# Designing a minibinder for an HxlR-type helix-turn-helix protein

The target is an HTH hxlR-type domain-containing protein, possibly represented here by just one domain.

Target sequence: MAALDLFGRRWSLRVVWELHEGALGFRALRRCCGDMSSSVLRQRLVELNEARLVHQTPEGHYALTTLGRQAHTALRPLVDWSATWANELAEHSSEHPSEHSSDHGAAAADAPDIP

The starting design is a 94-residue minibinder with four helices.

Starting sequence: SSSSSKRLERLLNIALDILSIIGSQIKKKKKKGEVTPEDIRILANLFGVFLSLYASRPKPSEEYLEEGESIAKKALNEKEMELFKRYVERFFSQ

Predicted complex (target, then binder):
């Protein structure tokens, strides 16, 4: 099972991220993750358990395994770097900064202006 | 079916997960009164990357757009959201 397949599933990376500070019950974990449905969270936890990244404690909480903590450690530079990458793309889009105003002020609900 | 469509879907999912992590970090900083314009700019630039990936879809799904907007709305107050929108506009301007 390739790591990109696992972390390319919505919420997989976020679940590993939330568990790195300690074990959480199902409801607490769902609350930390926001809008995720219970069925999606259950499926992600099964997948992460099968990948040996997450396990259930005797209390029924979810926790990272040793391998899961290593996965979080490996993912942290990616999360940190993503800000650098996004800033670089913003600078590249305007590598000759222009004083021209852009009036695309559309919220995402107003259909984005994408090149 | 197409492997490029599956790859794009995975990239969108990763982008949303990272966006939600950064949004959560802003929420934690807000509890300490430590949110800065730089934090807002970072979230906005990541949202810009997400929108670029979203627009690359042959059939854009409004669900992805709603998820991305929800992350920003949950992380930011109204004043911060106005700054966020200006940074998103800047991301796409020449």
């Amino acid at each position: 099972m390739a790591a990109l397949d696992l972390f390319g599933r919505r919420w997989s990376l976020r679940v590993v991220w939330e568990l790195h500070e300690g074990a959480l019950g199902f409801r607490a974990l769902r609350r930390c993750c926001g809008d995720m449905s219970s069925s999606v969270l259950r499926q992600r936890l099964v997948e992460l358990n099968e990948a040996r990244l997450v396990h259930q404690t005797p209390e029924g909480h979810y926790a990272l395994t040793t391998l899961g903590r290593q996965a979080h450690t490996a993912l942290r530079p990616l999360v940190d770097w993503s800000a650098t990458w996004a800033n670089e793309l913003a600078e590249h889009s305007s590598e000759h900064p222009s004083e021209h105003s852009s009036d695309h002020g559309a919220a995402a609900a107003d259909a984005p202006d994408i090149p | 079916s197409s492997s490029s469509s599956k790859r794009l879907e995975r990239l969108l999912n990763i982008a949303l997960d990272i966006l939600s992590i950064i949004g959560s970090q802003i929420k934690k900083k807000k509890k300490k009164g430590e949110v800065t314009p730089e934090d807002i700019r970072i979230l906005a630039n990541l949202f810009g990357v997400f929108l670029s990936l979203y627009a690359s879809r042959p059939k854009p799904s409004e669900e992805y757009l709603e998820e991305g907007e929800s992350i920003a709305k949950k992380a930011l107050n109204e004043k911060e959201m106005e700054l966020f929108k200006r940074y998103v506009e800047r991301f796409f301007s020449q």

The target's site includes a stretch from Gly8 to Glu21, containing Arg10 and Arg14, a loop bearing Asp35, and a helical face from Val79 to Ala90. Binder helices 1 and 3 meet the arginine-bearing stretch, helix 3 also reaches the loop, and helices 1, 2 and 4 share the helical face.

All structures and outcomes below are model predictions, untested by experiment. Each trial makes replacements in the current lead, initially the starting design, and is compared with it.

## Around the target's Arg10 and Arg14

The first trial, Glu67Asp, is predicted to weaken binding severely. The binder's Glu67 forms a salt bridge with target Arg10, whereas the Asp variant cannot be placed reliably on the target. Aspartate keeps the charge but is one methylene shorter, so reach probably matters here. The starting design remains the lead.

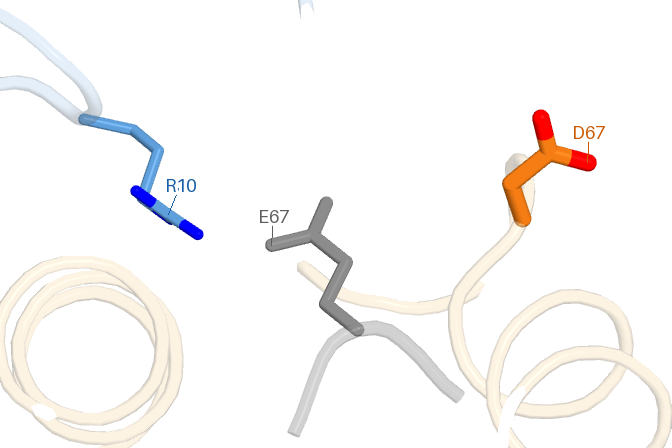
Glu67Asp laid onto the earlier pose near target Arg10, with the old side chain gray, the new one orange and target residues blue. These views use one predicted model apiece and draw its polar contacts as dashes; the discussion ignores those that don't recur across predictions.

With Ser20Asp/Ile42Thr, computed binding goes up sharply. Binder position 20 trades a hydrogen bond to target Arg14 for a salt bridge with Arg10, while still lying against Arg14. On helix 2, Thr42 keeps isoleucine's contact with target Ala83 and adds a hydrogen bond to Asn87. Both replacements supply plausible polar partners, so neither can take sole credit. The pair is carried forward.

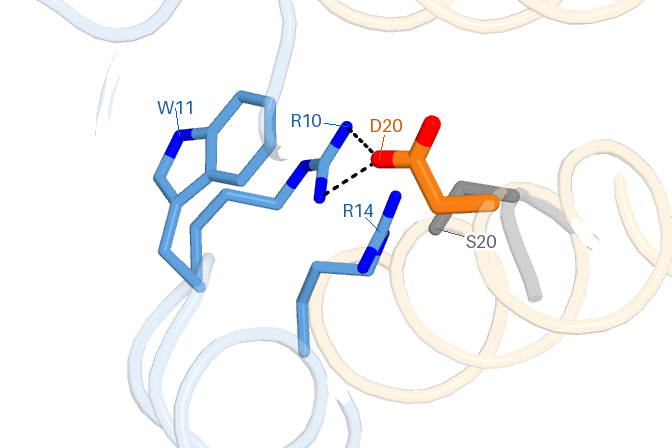
Ser20Asp beside target Arg10, Trp11 and Arg14.

Asp20Lys/Lys74His is predicted to be very harmful. Lys20 touches target Trp11 but puts a positive charge near Arg10, which also loses its contacts with binder Leu16 and its salt bridge with Asp17. His74 gives up lysine's salt bridge to target Asp35. Repulsion and lost charge pairing may both contribute, and the lead stands.

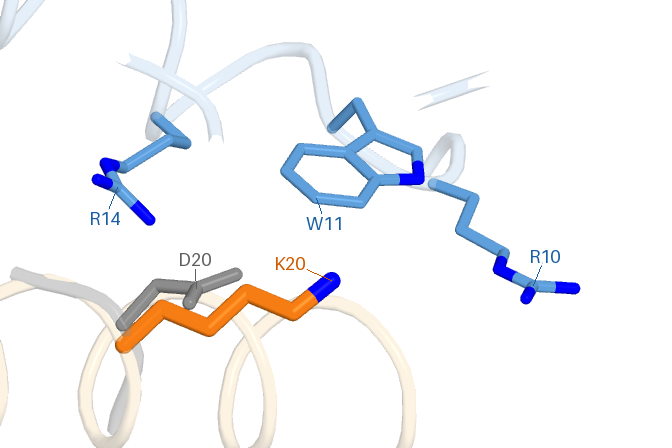
Asp20Lys with target Arg10, Trp11 and Arg14.

Ile21Met is predicted to impair binding. The binder's Ile21 rests against target Trp17 and Val79. Methionine also reaches Leu13 and Arg14, but binder Asp17 loses a hydrogen bond to the Arg14 backbone. Perhaps the longer, flexible chain disturbs its neighbors: touching more residues need not mean fitting better. Isoleucine stays.

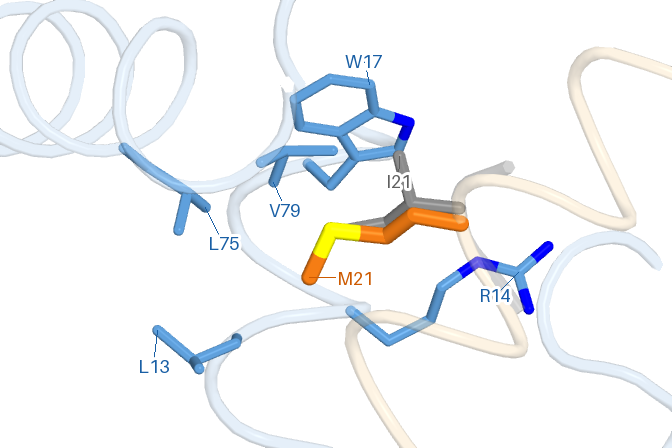
Ile21Met among target Leu13, Arg14, Trp17 and Val79.

## The Gly8 region, the Asp35 loop and the periphery

For Ile14Val/Lys74Arg, the predicted effect is positive. Ile14 sits against target Gly8, while the smaller valine only grazes Phe7, Gly8 and Leu13. Arg74 preserves the salt bridge to target Asp35 and adds contact with Gly34, although binder Ile21 loses touch with Val79. The broad guanidinium group may suit this loop, but its effect cannot be separated from valine's. This variant becomes the current lead.

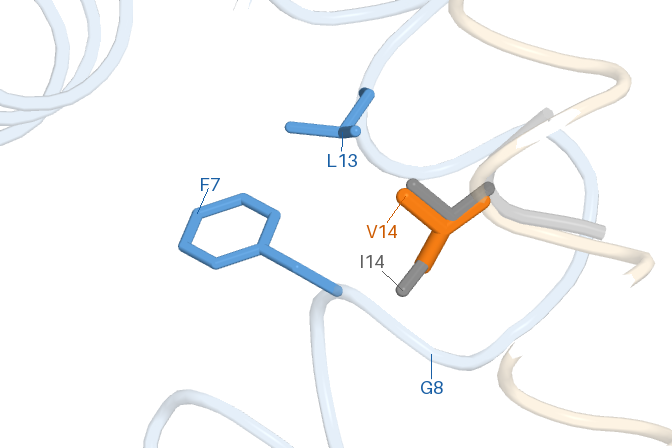
Ile14Val near target Phe7, Gly8 and Leu13.

Ser93Ala leaves computed binding essentially unchanged. This binder loop residue only brushes the target's own Ser93 and Ala108, and alanine keeps just the former contact. The hydroxyl seems to contribute little, and the replacement is not kept.

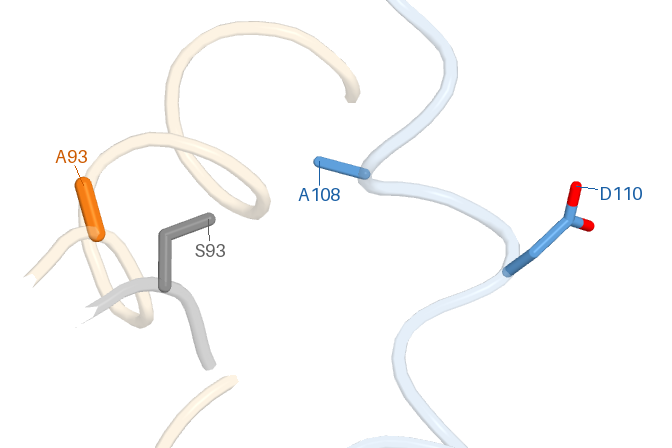
Binder Ser93Ala with target Ala108 and Asp110.

Computed binding goes down steeply with Leu16Asp. The binder's Leu16 lies against target Arg10, and with aspartate no dependable pose emerges. An acid beside arginine looks attractive, but arginine also offers a hydrocarbon stem and a flat face, which leucine probably covers better. Leucine is retained.

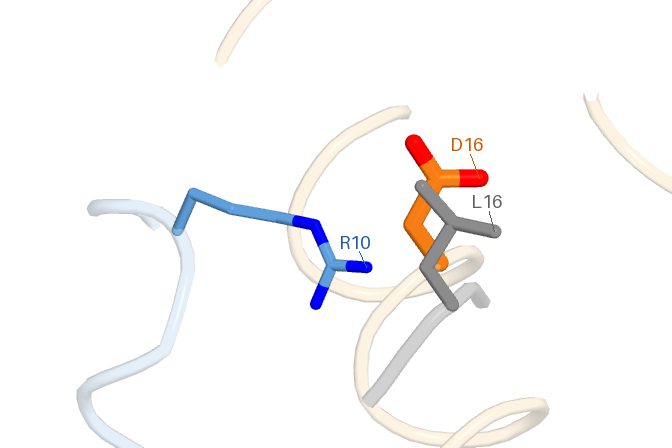
Leu16Asp beside target Arg10.

Arg10Tyr/Arg86Tyr, in the binder, is predicted to be harmless, with no clear gain. Tyr10 keeps the old contact with target Gly8 and extends to Asp5, while position 86 makes no lasting contact as either residue. The extra aromatic contact appears to add little, so the lead is unchanged.

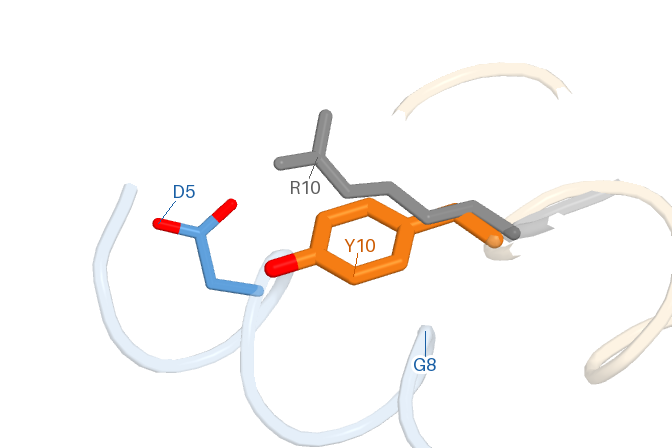
Binder Arg10Tyr with target Asp5 and Gly8.

## Packing along helices 1, 2 and 4

The predicted effect of Leu16Glu/Val88Pro is strongly negative. In the lead, Leu16 covers target Arg10 and Val88 touches target Ile114, but the variant has no trustworthy pose. Another acid at 16 may remove useful nonpolar contact, and proline, lacking a backbone NH, may disrupt helix 4. Neither is adopted.

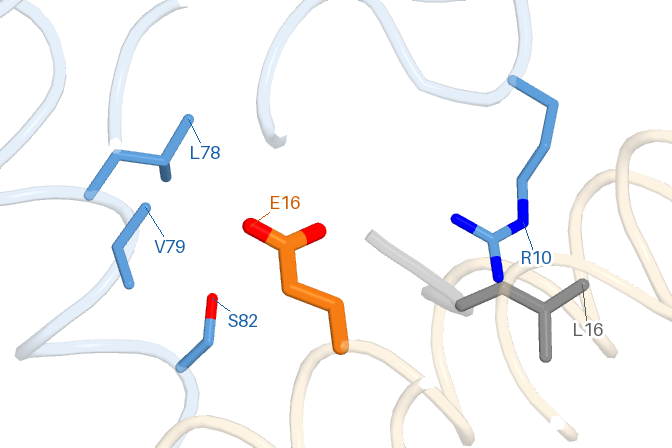
Leu16Glu laid onto the earlier pose, with target Arg10, Leu78, Val79 and Ser82.

Phe47Trp/Val49Met is predicted to weaken binding. Trp47 loses phenylalanine's contact with target Ile114. Met49 spreads beyond valine's partner, target Ala86, to Trp85 and Leu89. Either larger side chain could fit poorly, and the contacts do not settle which. The lead keeps both original residues.

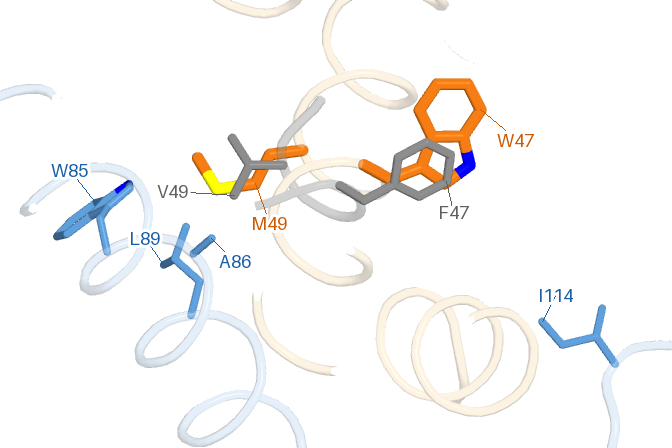
Val49Met and Phe47Trp with target Trp85, Ala86, Leu89 and Ile114.

## Polar contacts near Arg10 and the helix 4 surface

Asn13Tyr/Glu67Asn is predicted to impair binding greatly. The binder's Asn13 hydrogen-bonds to the backbone of target Gly8 and lies against Arg9 and Arg10; tyrosine keeps only the Arg10 contact. Asn67, shorter than glutamate and neutral, loses the salt bridge to Arg10. Either lost polar interaction could explain the drop, and the pair is discarded.

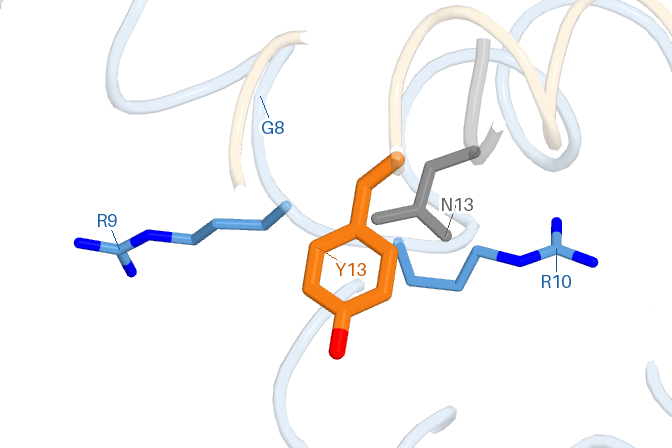
Asn13Tyr beside target Gly8, Arg9 and Arg10.

Leu16Glu/Arg41Asn sends computed binding far down. Glu16 maintains contact with target Arg10 and even forms a salt bridge to it. However, the pose shifts, binder Asp20 loses a salt bridge with target Arg14, and binder Arg74 approaches the like charge of Arg10. Position 41 only skims target Asn87 before and after. An acid at 16 may upset the existing charge network, though Asn41 could contribute. The lead holds.

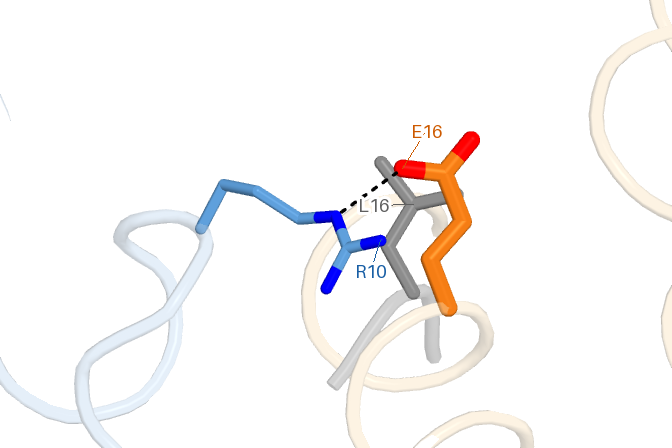
Leu16Glu with target Arg10.

The predicted effect of Glu89Lys/Phe92Leu is about neutral. Neither binder position touches the target consistently, before or after, which probably explains why even a charge reversal is tolerated. Binder Phe91 gains contact with target Leu89 without evident benefit, and the pair is left behind.

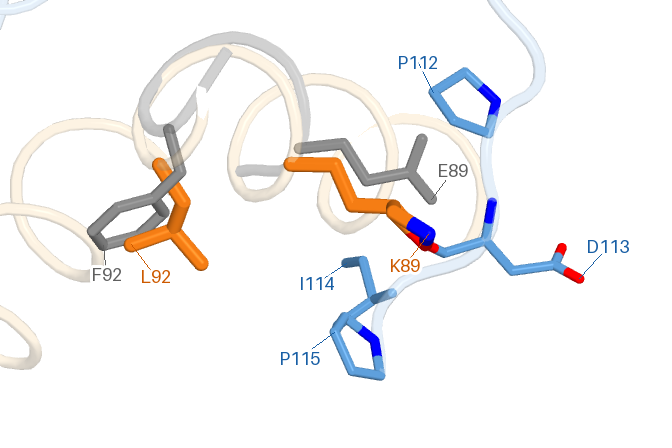
Glu89Lys and Phe92Leu, with the old binder laid onto the new pose, and target Pro112, Asp113, Ile114 and Pro115.

Asn13Glu/Val49Phe is predicted to be highly harmful. The variant has no reliable pose, so its contacts cannot be read. Glutamate lacks the amide NH with which Asn13 may bond to target Gly8, and phenylalanine may crowd target Ala86 where valine fits. Both are inferences, and neither replacement is kept.

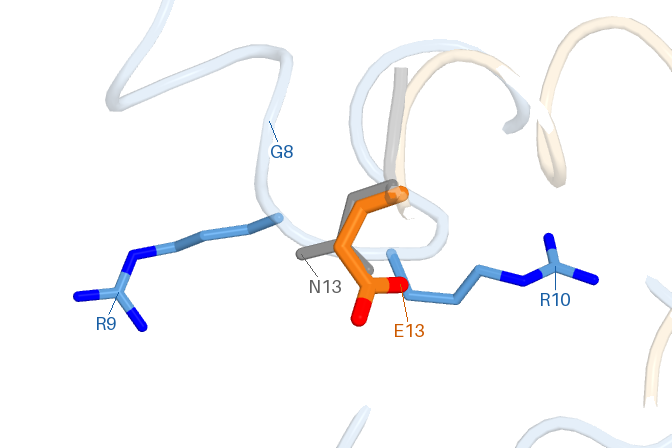
Asn13Glu near target Gly8, Arg9 and Arg10.

## Val79 and the edges of the site

Ile22His is predicted to strengthen binding. The binder's Ile22 makes only glancing contact with target Val79, whereas histidine hydrogen-bonds to that residue's backbone. Neighboring Ile21 also regains contact with Val79. A polar ring apparently uses a backbone partner that isoleucine's side chain cannot, and this variant becomes the current lead.

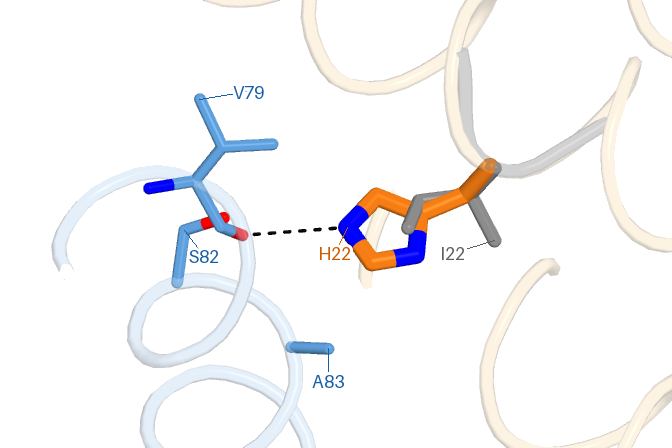
Ile22His with target Val79, Ser82 and Ala83.

With Arg10Tyr/Glu89Val, computed binding stays about level. Binder Tyr10 again adds target Asp5 to the Gly8 contact, while Val89 loses glutamate's faint touch on target Ile114. Binder Glu69 and Val88 also lose contact with target Pro115 and Ile114, respectively, suggesting that these tail contacts matter little. The lead is retained.

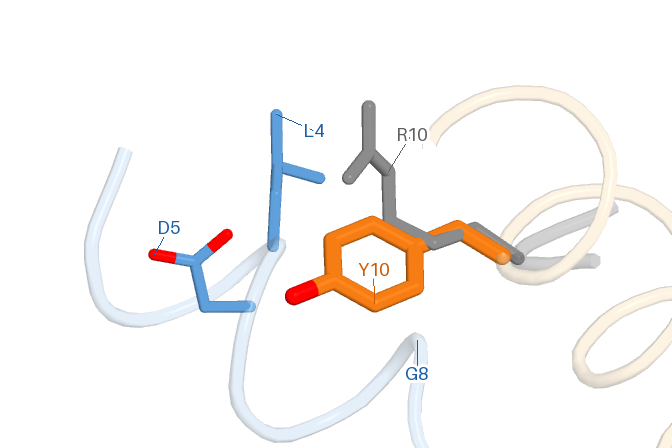
Binder Arg10Tyr beside target Leu4, Asp5 and Gly8.

## What the target wants from a binder

The best design carries Ile14Val/Ser20Asp/Ile22His/Ile42Thr/Lys74Arg. Its modelled interface is confident, and its predicted binding is far better than that of the starting design.

Final sequence: SSSSSKRLERLLNVALDILDIHGSQIKKKKKKGEVTPEDIRTLANLFGVFLSLYASRPKPSEEYLEEGESIAKRALNEKEMELFKRYVERFFSQ

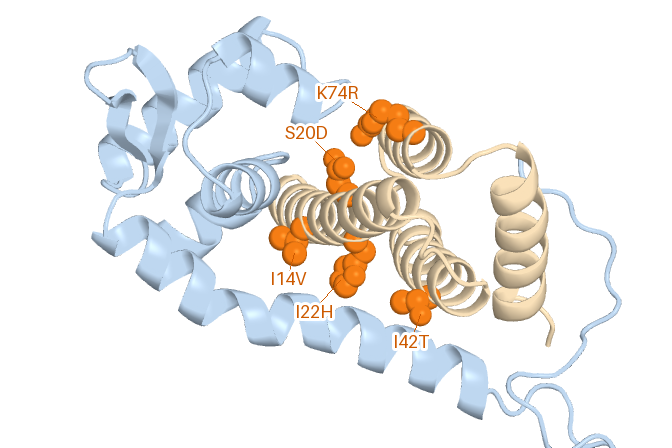
The whole final complex, with the target pale blue, the binder pale orange and side chains that differ from the start as orange spheres.

The predictions favor surrounding target Arg10 with well-placed acids: binder Asp17, Asp20, which also pairs with Arg14, and the longer Glu67. Beside them they favor nonpolar Leu16 and the small amide of Asn13, which bonds to the Gly8 backbone.

Toward target Trp17 and Val79, they favor branched Ile21 and hydrogen-bonding His22. On helix 2, the best design uses Thr42 and Asn45 to bond with target Asn87, and Leu46 and Val49 to cover Ala86. A positive side chain at binder position 74 meets target Asp35. Support for Val14, Asp20, Thr42 and Arg74 comes from paired replacements, so their individual contributions remain uncertain.

The predictions argue against acids at binder position 16, shortening Glu67 and methionine at 21. Paired trials also caution against lysine at 20, histidine at 74, replacing Asn13, enlarging residues 47 and 49, and proline at 88. Binder positions 10, 86, 89, 92 and 93 appear tolerant of the replacements tried, with little to gain from them.